# A nanobody at the helix and strand of a DUF503 protein

The surface covered by this nanobody consisted of a helix and a neighboring strand, joined by a short loop. It offered acidic side chains, exposed backbone, and nonpolar and aromatic groups. The target was a DUF503 domain-containing protein from unclassified Spirochaetota, possibly a single domain of it.

Target sequence: MKVLVSKLVFIIPYSSSLKDKRNIIRAIKDRVWSKFRASISEVEEQNSIQRAVLGLVYVSNDSKLLESLLSKIIDMLETSFPGLIHDYEYYVETH

Starting nanobody: QVQLVESGGGSVQAGGSLRLSCAASGRTISDYNMAWFRQAPGKERENVAVIRALGGSAYYAESVKGRFTISRDNAKNTVYLQMNSLKPEDTAVYYCAAIRKGSLSRNNLAAYAYWGQGTQVTVSS

Predicted complex (target, then binder):
């Protein structure tokens, strides 16, 4: 069993309140779930107005499929929310 | 264990173009996110562009968006920066950098494990 684990760091310079950030994060989460069925949630920096850290996981038996999936998720996010991803990390765990 | 060597720098008049190359050796760049940074005299080193290992999509600093294009050729183990419509403000030393594909950072220079020596770009008005 292979598990993709990723942290995605977003910086949203036009966000002026926690309400603004939460609305943008909700839209990101809904789009990722809707298109890819990947589990995604804000995991760090919940009190920051302009910065968010989202955690993402997905399960498969194929590491290359998991890396391809993450690549497609990032491509979609860059199209739908341009320039918001600033940093990310990922790894594939074997269980 | 990755060595990076930049080339293609030089002097050009405003409005001109240059193409920078970053030749890698030691390991294939297919496992690395590759980036160009620049440092103007008296300023901090700043990100210019990043190209991902996976998917090959790119990120650009706002000041170069639409003018610069980062690309990679994994078969030649080389990264390029095509710089068009150059301005005097683009004058800097340009550095190639690499970070393993499991991570990407625009803001943290310390995250990049490998750096080239830099190549000078001078844009005169």
């Amino acid at each position: 069993m292979k598990v993709l684990v990723s942290k995605l760091v977003f910086i949203i310079p036009y966000s002026s309140s926690l309400k603004d950030k939460r609305n943008i994060i909700r839209a990101i989460k809904d789009r990722v779930w809707s298109k890819f069925r990947a589990s995604i949630s804000e995991v760090e920096e919940q009190n920051s107005i302009q910065r968010a850290v989202l955690g993402l996981v997905y399960v498969s038996n194929d590491s290359k499929l998991l890396e391809s999936l993450l690549s497609k998720i990032i491509d979609m996010l860059e199209t739908s929310f341009p320039g918001l991803i600033h940093d990310y990390e990922y790894y594939v765990e074997t269980h | 264990q990755v060595q990076l060597v930049e080339s293609g720098g030089g002097s050009v008049q405003a409005g001109g173009s240059l193409r920078l190359s970053c030749a890698a050796s030691g390991r294939t760049i297919s496992d690395y996110n590759m980036a160009w940074f620049r440092q103007a005299p008296g300023k901090e080193r700043e990100n210019v562009a990043v190209i991902r290992a996976l998917g090959g999509s790119a990120y650009y600093a706002e000041s170069v968006k639409g003018r610069f294009t980062i690309s990679r050729d994994n078969a030649k183990n080389t990264v390029y920066l095509q710089m068009n419509s150059l301005k005097p403000e683009d004058t800097a030393v340009y550095y190639c950098a690499a970070i393993r594909k499991g991570s990407l950072s625009r803001n943290n220079l310390a995250a990049y494990a490998y750096w080239g020596q830099g190549t000078q770009v001078t844009v005169s008005s």

Residues are numbered sequentially along each chain, without an antibody numbering scheme. All structures were modeled, and every statement about binding is a prediction drawn from those models rather than a measurement.

The target's helix presented Glu67, Ser71, Ile74, Asp75 and Glu78, its loop Ile85, and its strand His86 through Tyr90. The binder's CDR2 lay mainly against the helix, and its CDR3 along the strand. Each round modified the template, meaning the best design up to that point.

## The charged contacts

In round 1, when K101W was introduced, the predicted complex was far weaker. Lys101, in the binder's CDR3, had formed a salt bridge with the target's Glu67. Tryptophan is bulky and uncharged, and the variant could not be placed on the target with confidence. Either the missing charge or the added bulk may have been responsible.

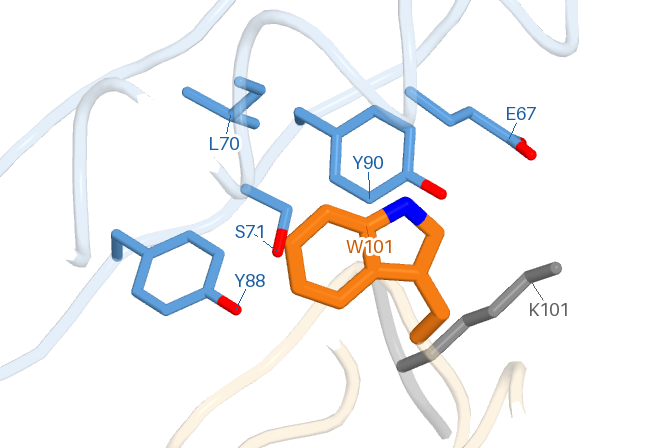
K101W near the target's Glu67, Tyr88 and Tyr90, with the old side chain in gray, the new one in orange and target residues in blue. The close-ups each come from a single predicted structure, whose polar contacts are dashed; the text goes by what most predictions agree on, which may be fewer bonds.

Round 2 tested R52F, which was predicted to lower affinity sharply. Arg52 of CDR2 had done two jobs, resting against the target's Ile74 and Tyr88 while pairing its charged tip with Asp75. Phenylalanine can offer nonpolar surface but no salt bridge. No reliable pose emerged to show what the ring did.

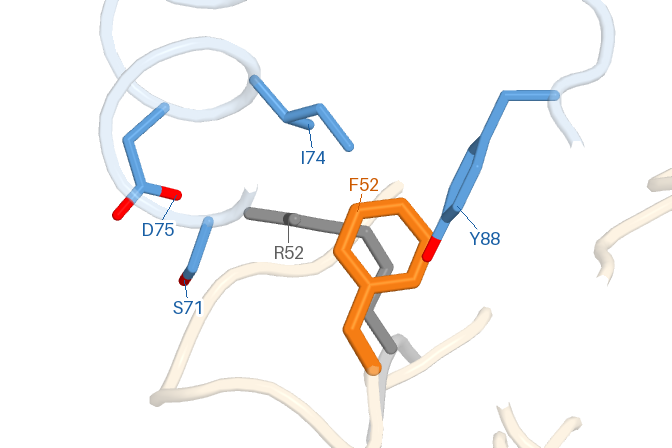
R52F with the target's Ser71, Ile74, Asp75 and Tyr88.

Following S105G + R106T in round 3, predicted affinity decreased. The binder's Ser105 had hydrogen-bonded to the target's Asp87. Arg106 had formed a salt bridge with Glu78, leaned on His86 and made hydrogen bonds involving backbone along Ile85 to Asp87. Glycine lacks the hydroxyl, and threonine lacks arginine's reach and charge. The pose was uncertain, and the loss could not be assigned to either replacement.

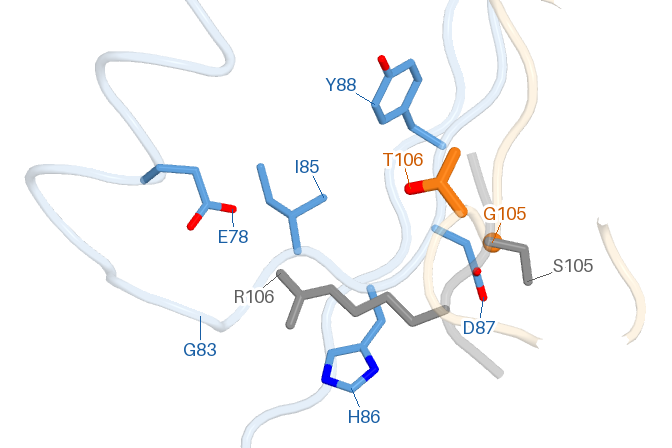
S105G + R106T laid onto the earlier design's pose, with the target's Glu78 and Ile85 through Tyr88.

## The helix face and the rim of the strand

The computed verdict on G55L, in round 4, was strongly destabilizing for binding. Gly55 of CDR2 had only grazed the target's Ser71, and the leucine variant had no dependable pose. Glycine permits close approach and unusual backbone angles, so it can matter even where it makes little contact.

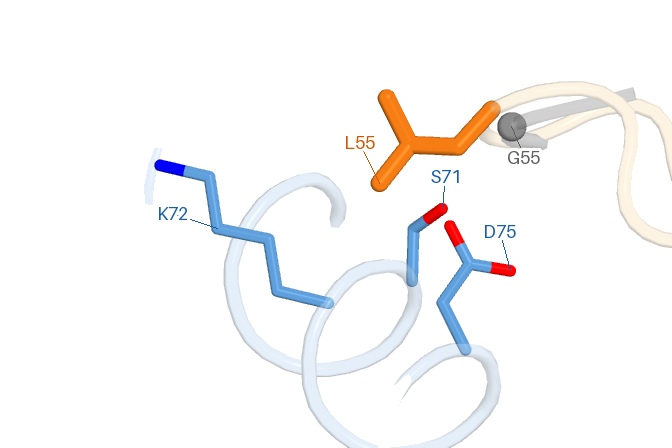
G55L beside the target's Ser71, Lys72 and Asp75.

With Y59M in round 5, the binder was predicted to engage the target more readily. Tyr59 of CDR2 had lain against the target's Glu78 and hydrogen-bonded to it. Methionine gave up that bond, kept the contact and also reached Ile85, while the binder's Leu54 shifted from Tyr90 to Glu67. A flexible, nonpolar chain plausibly fitted this corner better than a rigid ring. The variant became the template.

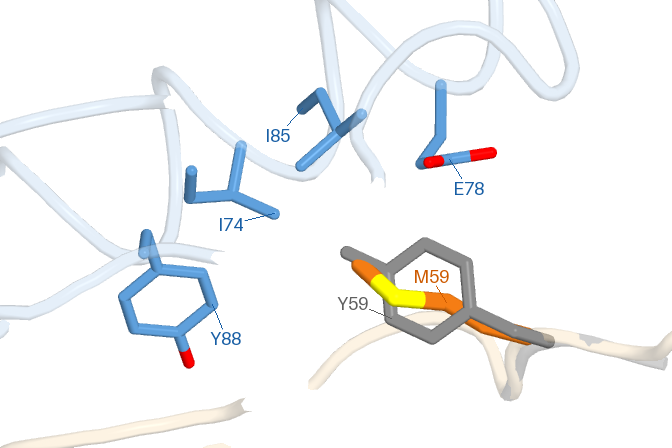
Y59M with the target's Ile74, Glu78, Ile85 and Tyr88.

In round 6, the predicted effect of G56D + N107D on affinity was highly beneficial. In CDR2, Gly56 had scarcely met the target's Asp75, whereas Asp56 bonded to it through the backbone, and the binder's Ser57 gained contact with Glu78. In CDR3, Asp107 rested on His86 in place of the hydrogen bond made by Asn107.

The new carboxylates lay near like charges, the target's Asp75 and Asp87 respectively, so the contacts explained the large gain poorly. A better-seated CDR2 was one possibility, but neither replacement could be credited alone. Both entered the template.

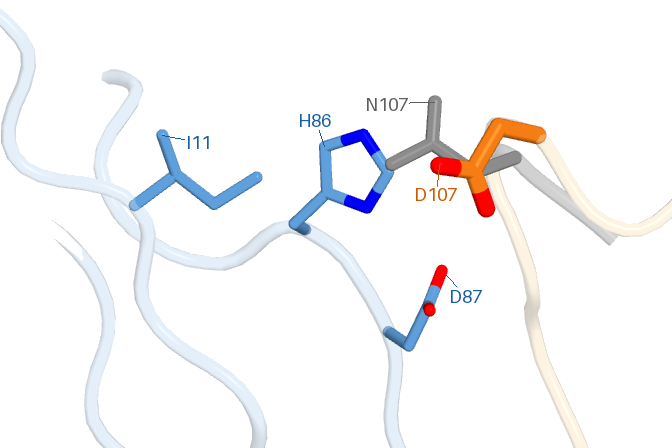
The N107D replacement with the target's Ile11, His86 and Asp87.

## Around the target's Tyr88

When L104K was introduced in round 7, the modeled complex was much weaker. Leu104 of CDR3 had paired backbone to backbone with the target's Tyr88 and nestled its side chain against that residue. Lysine could in principle keep the backbone bond, but no trustworthy pose was found. The site probably preferred a nonpolar group to a charge, despite the acidic residues nearby.

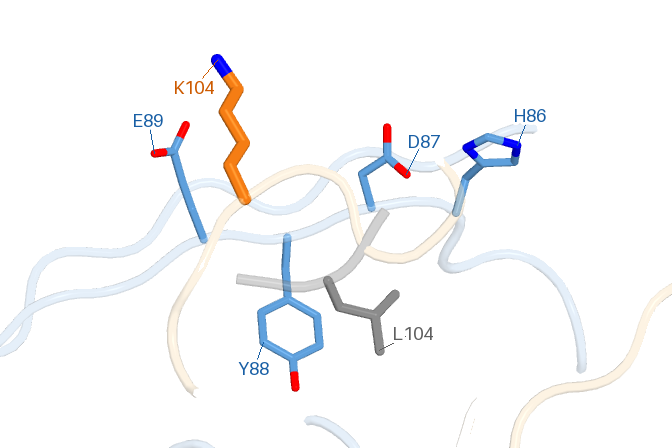
L104K laid onto the earlier design's pose, with the target's His86 through Glu89.

In round 8, R52Y + L54V was classed as strongly affinity-lowering in the prediction. The binder's Tyr52 kept contact with Ile74 and Tyr88 and hydrogen-bonded to Glu78, but the salt bridge to Asp75 was gone. Val54 touched Ser71 and Tyr90, without Leu54's contact with Glu67 or its backbone bond to Ser71. New hydrogen bonds from the binder's Asn33 to Tyr88 and Asp107 to His86 did not compensate. The lost bridge was a likely cause, although valine may have contributed.

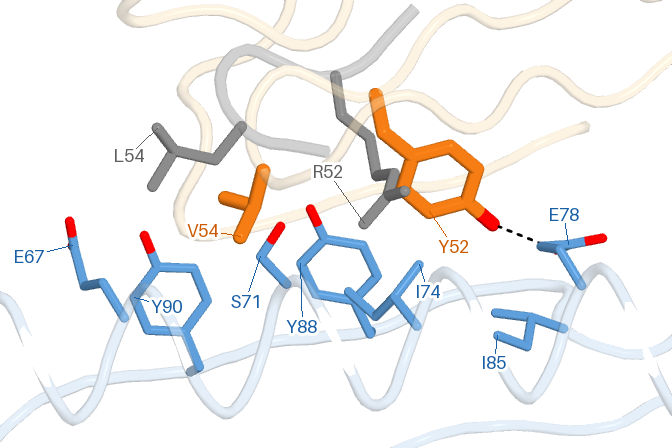
R52Y + L54V with the target's Glu67, Ser71, Ile74, Glu78, Tyr88 and Tyr90.

Round 9 returned to R52F, and predicted affinity fell steeply relative to the current template. This time the contacts could be read: the ring still met the target's Ile74 and Tyr88, and small gains appeared elsewhere, but the salt bridge to Asp75 was absent. Nonpolar contact alone apparently could not stand in for arginine.

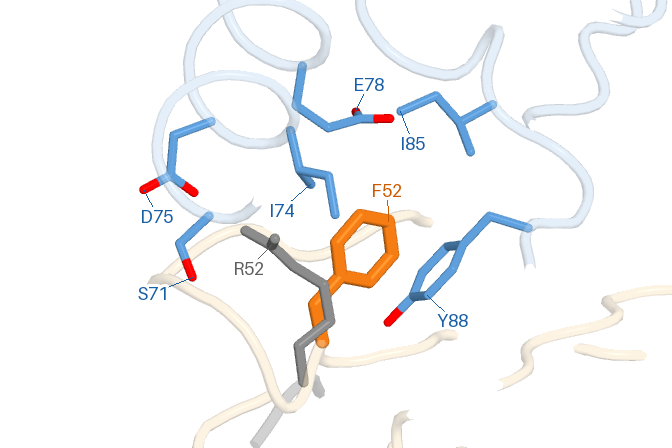
R52F among the target's Ser71, Ile74, Asp75, Glu78, Ile85 and Tyr88.

## CDR2 along the helix

G55Y, in round 10, was computed to destabilize binding. In this template the binder's Gly55 made a backbone hydrogen bond to Ser71. Tyrosine instead lay against the target's Ser68 and Ser71, and the binder's Asp56 and Ser57 lost their backbone bonds to Asp75. The ring seemed to gain its contacts by disturbing the loop's fit to the helix.

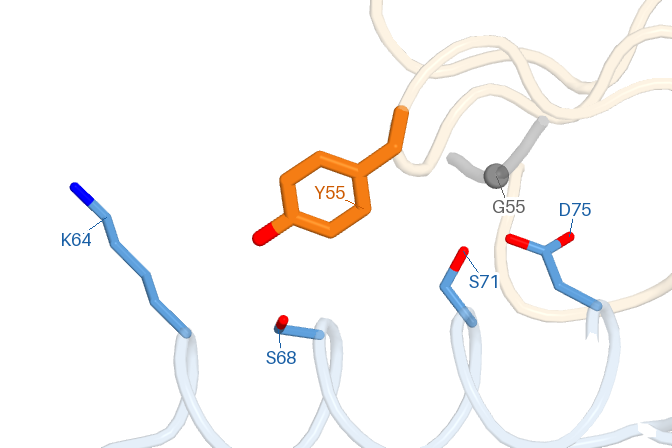
G55Y with the target's Lys64, Ser68, Ser71 and Asp75.

Carrying R52F + D56G in round 11, the binder was expected to bind far less readily. Phe52 touched the target's Ser71, Ile74, Tyr88 and Tyr90 but offered Asp75 no charge partner. Gly56 removed the like-charge pairing with Asp75, and with it the backbone bond. Neither wider contact nor relief of that possible repulsion rescued the phenylalanine design.

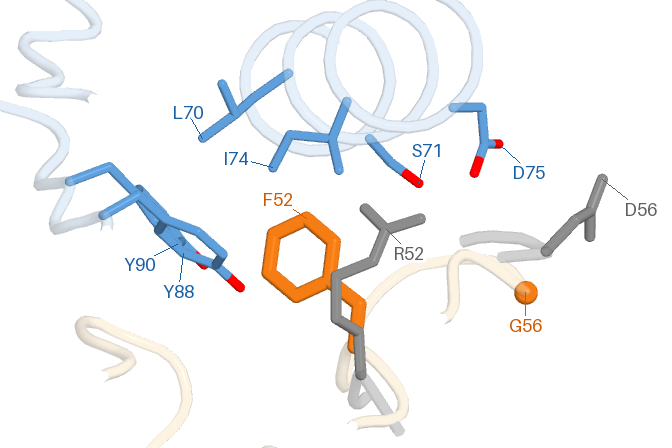
R52F + D56G with the target's Ser71, Ile74, Asp75, Tyr88 and Tyr90.

The modeled effect of R52Q in round 12 was severely detrimental. Glutamine touched and hydrogen-bonded to the target's Tyr88, but lost arginine's contacts with Ile74 and Asp75. The backbone bonds from the binder's Gly55 to Ser71 and Asp56 to Asp75 also disappeared. A neutral polar group had fared poorly, like the aromatic ones, suggesting that this position needed a positive charge with reach.

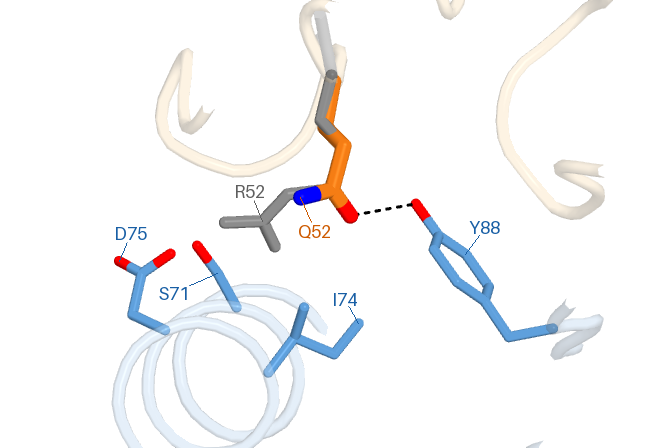
R52Q with the target's Ser71, Ile74, Asp75 and Tyr88.

When the reversion M59Y was made in round 13, the predicted complex was weaker. Tyrosine regained its hydrogen bond to the target's Glu78 but gave up Ile85. The binder's Arg52 also lost contact with Tyr88, and Ser57 lost its bonds to Asp75. Methionine had now been favored in both backgrounds, perhaps because it also let its neighbors settle.

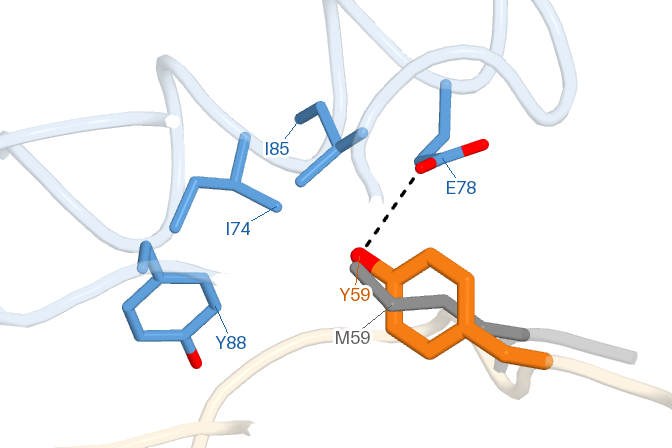
M59Y with the target's Ile74, Glu78, Ile85 and Tyr88.

## CDR3 and CDR1 beside the strand

Round 14 combined K101P + S103R, a variant predicted to lower affinity. The binder's Pro101 made no lasting target contact, so the salt bridge to Glu67 was lost. Ser103 had only brushed Tyr88 and Glu89, and Arg103 lay against Glu89 without forming a salt bridge. The result agreed with round 1 on the value of Lys101, although proline's rigidity or the new arginine could also have mattered.

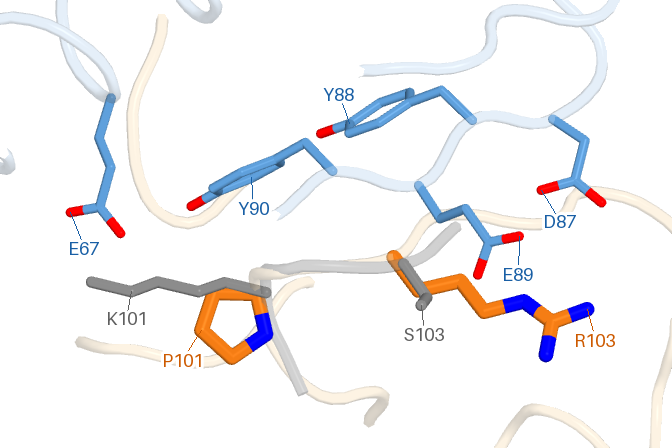
K101P + S103R with the target's Glu67 and Asp87 through Tyr90.

Following N33L in round 15, computed affinity dropped sharply. Asn33 of CDR1 had made only glancing contact with the target's Tyr88, and the leucine variant could not be positioned reliably. So faint a contact did not explain the loss. The asparagine may have helped support the binder's own loops.

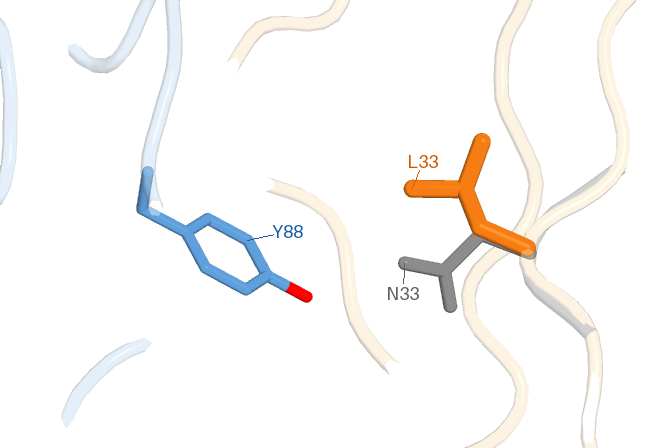
N33L laid onto the earlier design's pose, with the target's Tyr88.

## The CDR2 turn over the target's Asp75

In round 16, S57A was predicted to stabilize binding. The binder's Ser57 had hydrogen-bonded to Asp75 through both backbone and side chain, and had touched Glu78. Alanine kept the backbone bond and fitted against both acidic residues, although Gly55 lost its bond to Ser71. The hydroxyl was dispensable, perhaps because its bond did not repay the cost of shedding water. This variant became the template.

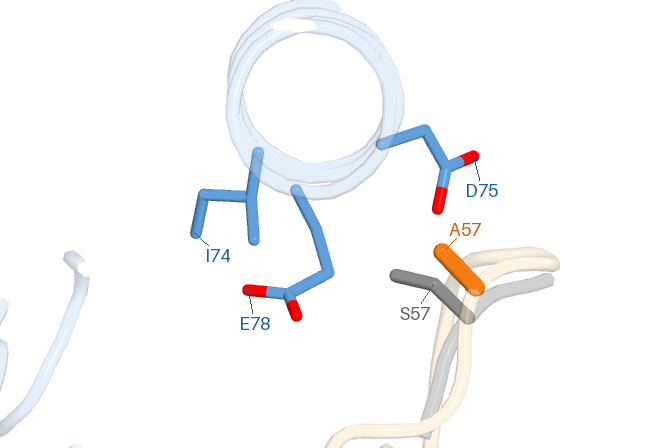
S57A with the target's Ile74, Asp75 and Glu78.

With G55V in round 17, the binder was predicted to bind much less readily. Gly55 had sat in light contact with the target's Ser71 and Asp75. Valine pressed on Ser71, and the binder's Asp56 and Ala57 lost their backbone bonds to Asp75, much as had happened with tyrosine. Because the larger tyrosine had cost less, bulk alone was an incomplete explanation, and the backbone shape allowed by glycine may have mattered.

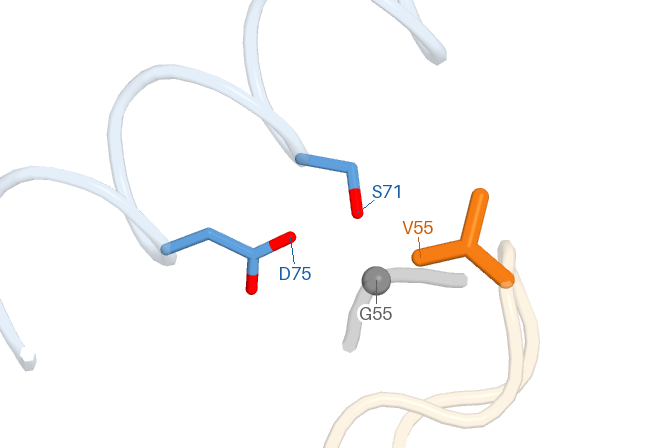
G55V beside the target's Ser71 and Asp75.

## The assembled interface

The best design was the template from round 16, carrying G56D + S57A + Y59M + N107D. Its predicted binding was far better than that of the starting nanobody, and its interface was modeled with confidence.

Final nanobody: QVQLVESGGGSVQAGGSLRLSCAASGRTISDYNMAWFRQAPGKERENVAVIRALGDAAMYAESVKGRFTISRDNAKNTVYLQMNSLKPEDTAVYYCAAIRKGSLSRDNLAAYAYWGQGTQVTVSS

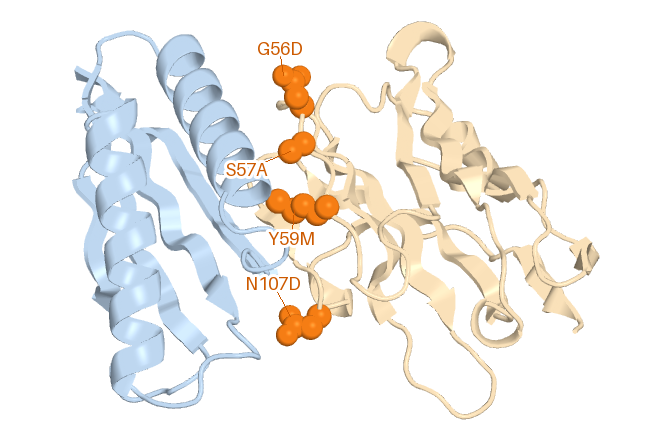
The final complex, with the target in pale blue, the binder in pale orange and side chains that differ from the start as orange spheres.

Along the helix, the predictions favored positive partners for the target's acids: the binder's Arg52 for Asp75, with additional contact at Ile74 and Tyr88, and Lys101 for Glu67. They favored glycine at binder position 55, alanine at 57 and flexible, nonpolar methionine at 59, beside the target's Glu78 and Ile85. Asp56 and Asp107 were favored as a pair, despite nearby like charges.

Along the strand, the favored design kept backbone pairing from the binder's Gly102, Leu104 and Arg106 to the target's Tyr90, Tyr88 and His86, with a nonpolar side chain at 104 and Ser105 bonded to Asp87.

The predictions argued against neutral replacements for Arg52 or Lys101, added side chains at 55, lysine at 104, leucine at 33, and replacing Ser105 and Arg106 together with smaller residues. Extra contacts were generally a poor exchange for a salt bridge at Asp75 or Glu67, or for the backbone bonds between CDR2 and Asp75.